Side-chain changes in a minibinder against a hemerythrin-like protein

The target is a bacterial hemerythrin-like domain-containing protein.

Target sequence: MAISKELKAAVLSMTREEKDKLLVRLINKHKDLQEQLQFQLIEGGETVQERRDAIQNTIDRLYKLEPDSSGWLMMDMRKIHSMITYHVKITKDKYGEIELVLYLLNQCFEKQLPYVQKYTSKTDGIAEYIAKRTEAVLKKIPKLHEDIQFEFMEEANALLERVHTYAPATYARQLGLPKRIEVS

Starting binder sequence: MLDLTREELEEDDREFKAYALKHLPIVARFIASTGGRPVYSQPRSSFAGYYAHIELDWFLRFKYPGRKRR

Structure prediction before any mutation:
């Protein structure tokens, strides 16, 4: 939301020294601004791969824990997805977003299969979540250049096979998810 | 959350800070920005704060795998 014209004019009329002091004070108070400026000004955009790897390591650690239930597993997956979203807000890394979401979903089937294998009343929530998250990530792939799309085909198609095979299958059919995708 | 004694909370805070310094730069910077205070005592009003609480929760669940969440 844009600030009022009156407030904008007041801010722009401040001296350079006043603006510098205010800026540092705002950064100290707003932790998310601090993270954005850390990436842009200190790291110079050079750390995208390290940041992707950190999230992947978190995914790996999460899936070593025994979930209390399919519902609690879904809540942990939502938390990891929020971390991926934050990563994209900081870095604008659209490639890493797709890579990490595909990893999150595929590794769930590989490491937590008992909690997503059969459709039951207890897996209904996570089944719907996985199907919808799959739909969302697949919609992002065609927006990429053809050469980049190719890089995701193996993992995307592995995910589609799993989504149509295991607990999410009913929701995958309701959403009209394809059985397979190719570069468009 | 896990149900922890005060002694466990203090020891776990020290261990988590050490872990975050090595492995969790976003959390480490958040901790530094609060003067090094324990994450469990901090608000979740920023996403960096929420991120730190998520990582703390997972750290504690890994340390105490037999304890149930309530």
């Amino acid at each position: 939301m844009a600030i009022s014209k009156e407030l904008k004019a007041a801010v722009l009329s401040m001296t350079r020294e006043e603006k510098d002091k205010l800026l540092v004070r705002l950064i100290n108070k707003h932790k998310d601004l601090q993270e954005q400026l850390q990436f842009q000004l200190i790291e110079g955009g050079e750390t995208v791969q390290e940041r992707r790897d950190a999230i992947q390591n978190t995914i790996d650690r999460l899936y070593k824990l025994e979930p209390d239930s399919s519902g609690w597993l879904m809540m942990d997956m939502r938390k990891i997805h929020s971390m991926i979203t934050y990563h994209v807000k900081i870095t604008k890394d659209k490639y890493g977003e797709i890579e990490l979401v595909l990893y999150l979903l595929n590794q769930c089937f590989e490491k937590q299969l008992p909690y997503v294998q059969k459709y039951t009343s207890k897996t209904d929530g996570i089944a719907e979540y996985i199907a919808k998250r799959t739909e969302a990530v697949l919609k992002k792939i065609p927006k990429l250049h053809e050469d980049i799309q190719f890089e995701f085909m193996e993992e995307a198609n592995a995910l589609l096979e799993r989504v149509h095979t295991y607990a999410p299958a009913t929701y995958a059919r309701q959403l009209g998810l394809p059985k397979r995708i190719e570069v468009s | 959350m896990l149900d922890l004694t005060r002694e466990e909370l203090e020891e776990d805070d020290r261990e988590f800070k050490a872990y975050a310094l090595k492995h969790l730069p976003i959390v480490a910077r958040f901790i530094a920005s609060t003067g090094g205070r324990p994450v469990y005592s901090q608000p979740r009003s920023s996403f960096a704060g929420y991120y730190a609480h998520i990582e703390l929760d997972w750290f504690l669940r890994f340390k105490y795998p037999g304890r149930k969440r309530r």

All structures here are modeled, and every effect on binding is a prediction, not a measurement.

The binder bearing p.Tyr50Gln is predicted to engage the target more tightly than the starting design, the initial reference. Tyr50, in binder helix 3, only grazes target Lys79 and Ser82, whereas glutamine rests against target Tyr86. The binder also shifts: its Ile26 and Arg29 move from target Glu35 to Glu50, and its Phe47 settles among target Arg51, Ile55, Met83, Tyr86 and His87. The gain may reflect this whole rearrangement. The mutant becomes the reference.

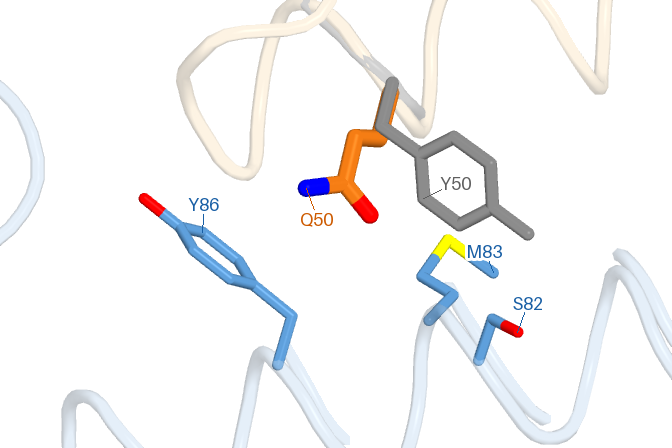
The p.Tyr50Gln site, with the old side chain (gray) overlaid on the new (orange) near target Ser82, Met83 and Tyr86 (blue). Here and below, any dashes link polar atoms that lie close in one sampled model; the discussion ignores those that don't recur across predictions.

With p.Tyr19Asp + p.Arg69Lys, the binder is expected to rank far below the reference. No reliable docking emerges, so only the old contacts offer clues. Binder Tyr19, in helix 1, scarcely reaches target Arg61, but loop residue Arg69 forms salt bridges with target Asp68 and Asp76 and lies against Trp72. Lysine keeps the charge but lacks the flat guanidinium group that may suit this site. Either change could be responsible.

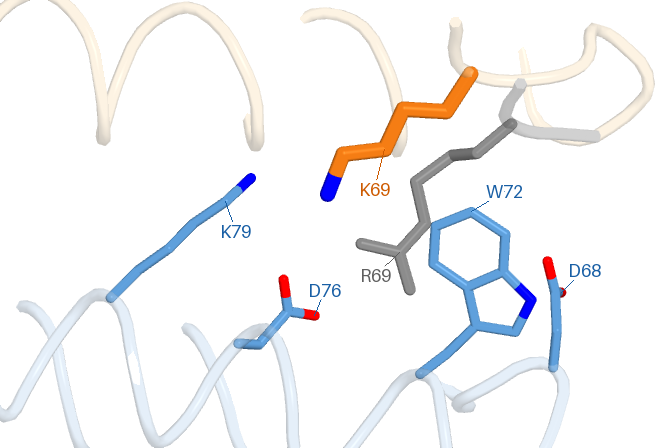
The p.Arg69Lys site with target Asp68, Trp72, Asp76 and Lys79.

When p.Phe47Tyr + p.Arg70Asn is included, the binder is predicted to underperform the reference badly. Binder Tyr47 leaves the phenylalanine's pocket to contact target Asp32, Tyr86 and Lys89, and binder helix 2 slips back toward target Glu35. At the binder's tail, Asn70 loses only a glancing contact with target Trp72. The added hydroxyl, perhaps costly to bury, is therefore the likelier cause.

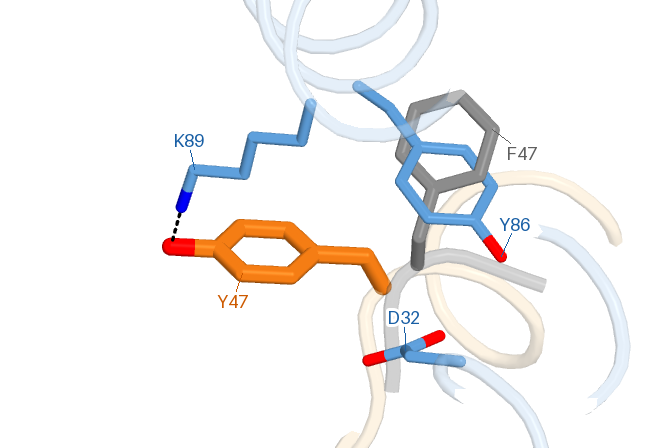
The p.Phe47Tyr site with target Asp32, Tyr86 and Lys89.

For p.Phe59Leu + p.Arg69Pro, the prediction is a much worse binder, with no dependable placement on the target. Proline cannot reproduce the salt bridges of binder Arg69, and it constrains the loop. Binder Phe59, in helix 3, has no lasting target contact, so any contribution from its replacement is presumably indirect.

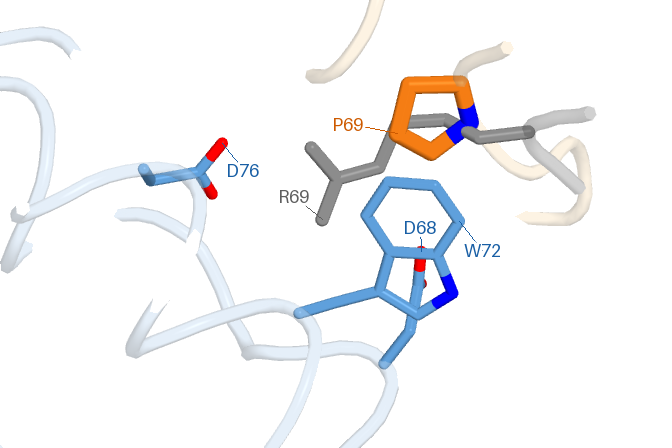
The p.Arg69Pro change overlaid on the reference pose, with target Asp68, Trp72 and Asp76.

With p.Arg29His + p.Ser46His, the computed affinity falls steeply. Binder Arg29, in helix 2, pairs with target Glu50; histidine, shorter and mostly uncharged, merely brushes target Glu35 and Gln38. Binder loop position 46 goes from marginal contact to nothing steady. The pose shifts, and the backbone hydrogen bond between binder Ser45 and target Tyr86 disappears. The lost salt bridge may have helped orient the binder.

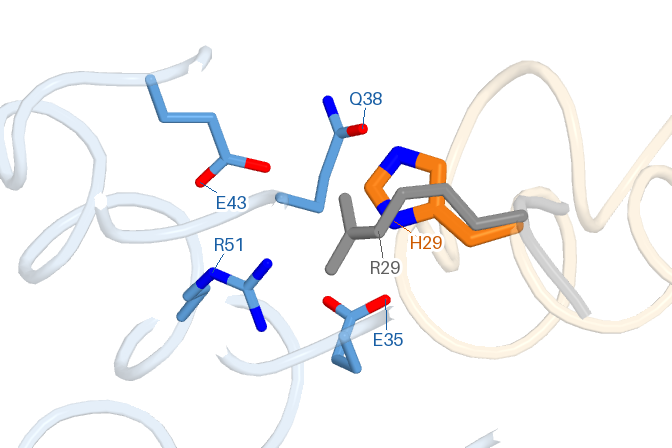
The p.Arg29His site with target Glu35, Gln38, Glu43 and Arg51.

The models suggest that the p.Phe47Leu + p.Ile54Glu mutant binds far less strongly than the reference. In a shifted pose, binder Leu47 lies against target Asp32, Tyr86 and Lys89, much as tyrosine does. Further along binder helix 3, Glu54 keeps the isoleucine's contact with target Lys79 but loses Met83. Leucine may fill the pocket poorly, and a carboxylate is an unlikely partner for methionine, but the two effects cannot be separated.

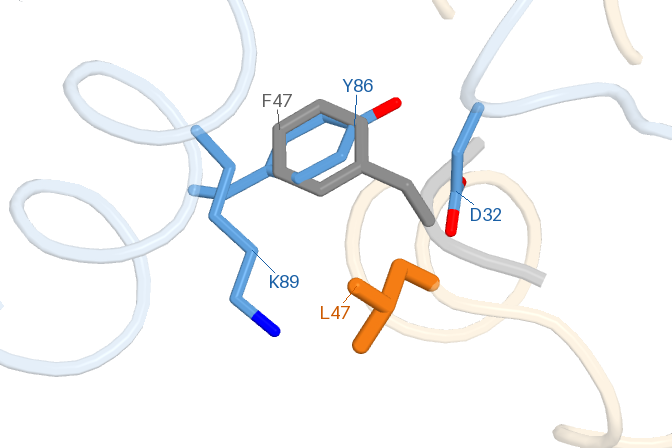
The p.Phe47Leu site with target Asp32, Tyr86 and Lys89.

The binder bearing p.Phe47Gln + p.Phe59Asp is predicted to engage the target far less tightly than the reference does, and it finds no convincing pose. Polar glutamine replaces the ring that sits against target Ile55, Met83 and Tyr86, probably sacrificing hydrophobic packing. Aspartate, a poor helix former, may also unsettle binder helix 3.

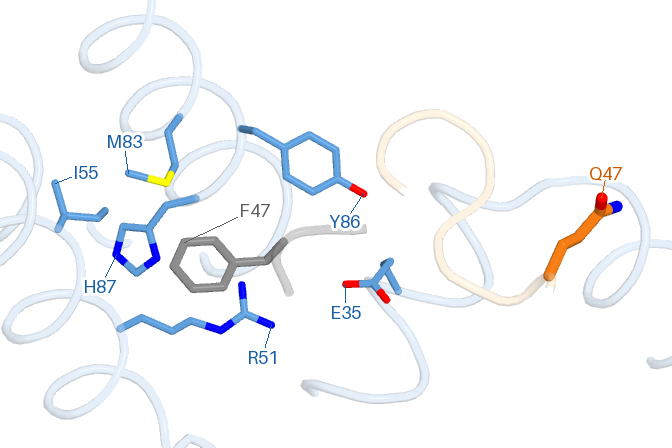
The p.Phe47Gln change overlaid on the reference pose, with target Arg51, Ile55, Met83, Tyr86 and His87.

With p.Tyr51Leu + p.Trp58Thr, the binder is expected to rank above the reference. In binder helix 3, Leu51 retains target Met83 but releases Ala54. Binder Trp58 hydrogen-bonds to the backbone of target Thr58 and spreads across target Arg61, Leu62, Leu65, Asp76 and Ile80; threonine keeps only Arg61. Elsewhere, binder Ile26 reaches target Arg51 and binder Ile54 reaches target Ile80, while binder Asp57 loses its salt bridge to target Lys79. Smaller side chains may let the helix seat better, although the contacts do not clearly explain the gain. Both changes enter the reference.

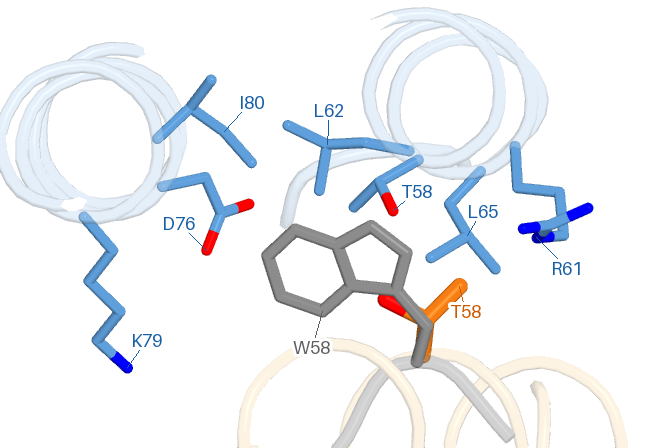
The p.Trp58Thr site with target Thr58, Arg61, Leu62, Leu65, Asp76 and Ile80.

With p.Pro25Arg + p.Arg61Gly included, the binder is predicted to fall far short of the reference, and its placement becomes uncertain. Binder Pro25, in helix 2, only skims target Glu50. Binder Arg61, in helix 3, lies along target Leu65 and forms a salt bridge with Asp76. Glycine can do neither and tends to loosen helices, which makes it a plausible cause.

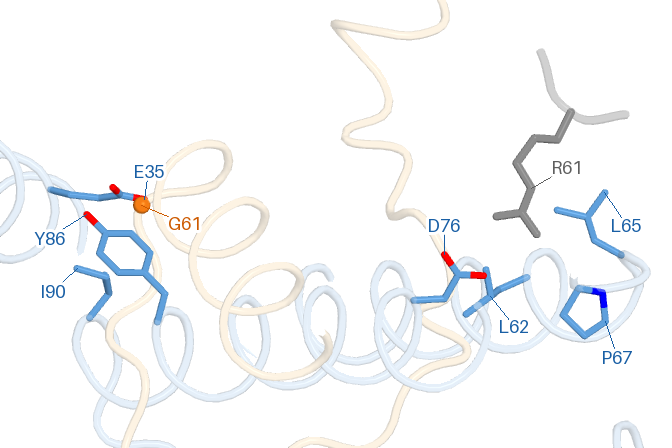
The p.Arg61Gly change overlaid on the reference pose, with target Leu62, Leu65, Pro67 and Asp76.

For p.Arg61Trp alone, the prediction is a much worse binder. Tryptophan keeps the contact with target Leu65 and touches Asp68, but it cannot form the salt bridge to Asp76. Binder Arg69 also loses its pairing with target Asp68, and binder Phe62 leaves target Arg61. This single change suggests that the acidic patch needs positive charge, for which bulk is no substitute.

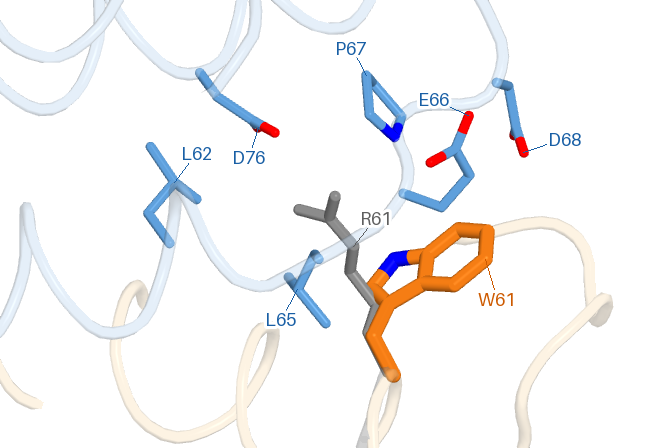
The p.Arg61Trp site with target Leu62, Leu65, Asp68 and Asp76.

With p.Phe47Tyr + p.Ile54Leu, the modeled affinity falls. Binder Tyr47 again leaves the pocket, lying against target Asp32 and Tyr86, while binder Leu54 holds target Lys79 and Met83 but loses Ile80. The shift returns binder Arg29 from target Glu50 to Glu35, near the like charge of target Arg51. A similar displacement in both tyrosine mutants points toward position 47, although neither isolates it.

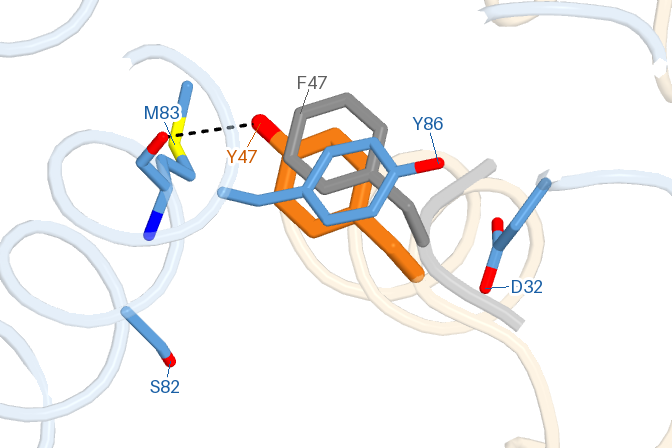
The p.Phe47Tyr site with target Asp32, Ser82, Met83 and Tyr86.

In the models, the p.Asp12Gly + p.Thr58Ile mutant seems to bind more strongly than the reference. At binder position 58, threonine touches only target Arg61, whereas isoleucine adds Leu62 and Leu65. A medium-sized hydrocarbon side chain plausibly suits these leucines without the bulk of tryptophan. Binder Ile54 gives up target Ile80, and binder Phe62 gives up target Arg61. Position 12, in binder helix 1, has no stable target contact before or after, though an indirect effect remains possible. This mutant becomes the reference.

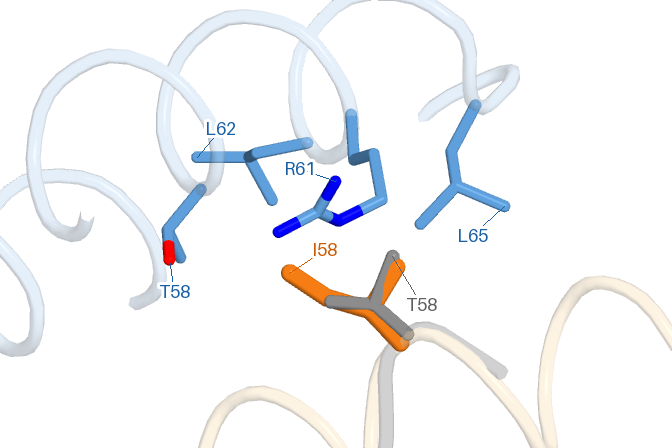
The p.Thr58Ile site with target Thr58, Arg61, Leu62 and Leu65.

The binder bearing p.Phe62Met is predicted to engage the target about as tightly as the reference does. Phe62, in binder helix 3, covers target Lys64 and Leu65, and methionine retains only Leu65. Nonpolar contact with the leucine appears sufficient, with or without a ring. The reference keeps phenylalanine.

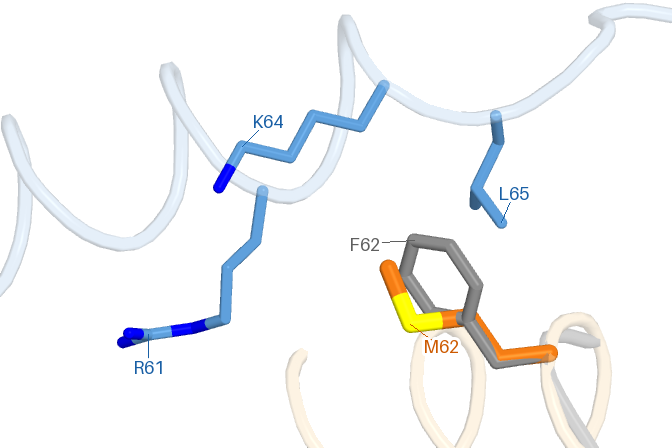
The p.Phe62Met site with target Arg61, Lys64 and Leu65.

With p.Ile54Val, the binder is expected to rank alongside the reference. Valine, one carbon smaller, loses the contact with target Met83 and sits at the fringe of target Thr58 and Ile80. That contact seems dispensable, perhaps because binder Phe47 and Leu51 also cover the methionine. The change is not carried forward.

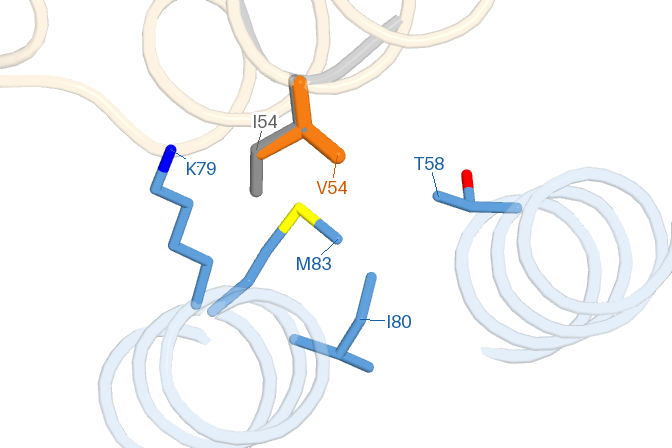
The p.Ile54Val site with target Thr58, Lys79, Ile80 and Met83.

When p.Ser45Arg + p.Phe47Trp is included, the binder is predicted to track the reference closely. Binder loop residue 45 keeps its backbone hydrogen bond to target Tyr86, which requires no particular side chain. Binder Trp47 preserves the phenylalanine's contacts, reaches target Ile90 and hydrogen-bonds to the backbone of target Met83. The pocket apparently accepts a larger ring, but the extra contacts bring no evident gain, and neither change is retained.

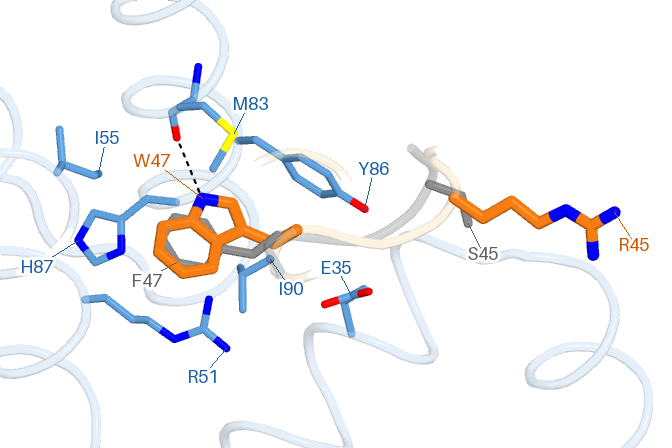
The p.Ser45Arg + p.Phe47Trp sites with target Glu35, Arg51, Ile55, Met83, Tyr86, His87 and Ile90.

The best design of the series carries p.Asp12Gly + p.Tyr50Gln + p.Tyr51Leu + p.Trp58Ile relative to the start. It is predicted to bind far better than the starting design, and its interface is modeled with confidence.

Final binder sequence: MLDLTREELEEGDREFKAYALKHLPIVARFIASTGGRPVYSQPRSSFAGQLAHIELDIFLRFKYPGRKRR

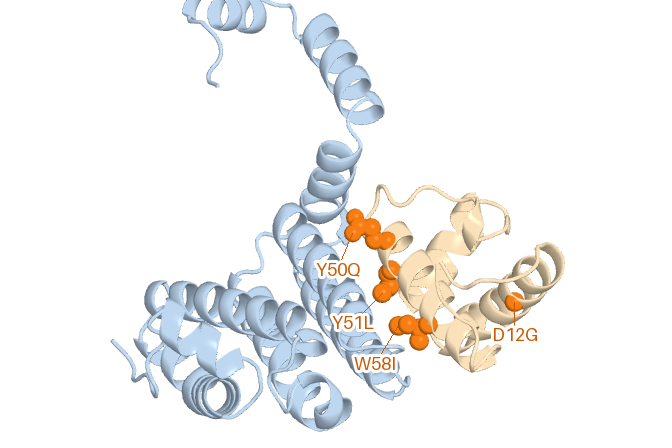
The final complex, with the target in pale blue, the binder in pale orange and side chains that differ from the start as orange spheres.

The predictions favor a binder whose helix 3 carries most of the interface. Position 47 suits phenylalanine, and apparently tolerates tryptophan, in the pocket formed by target Arg51, Ile55, Met83, Tyr86 and His87. Binder Gln50 is favored beside target Tyr86. Medium-sized aliphatic residues are favored at binder position 51, against target Met83, and at 58, against target Leu62 and Leu65, although each arrives with a second change. Binder positions 54 and 62 tolerate conservative nonpolar replacements.

Around this core, the predictions favor arginine facing the target's acidic residues: binder Arg61 to target Asp76, binder Arg69 to target Asp68 and Asp76, and binder Arg29 to target Glu50. Only Arg61 is tested alone, but every mutant lacking one of these arginines fares much worse. The models argue against removing them, and against tyrosine, leucine or glutamine at binder position 47, each of which appears only in paired changes that displace the binder or leave it without a reliable pose.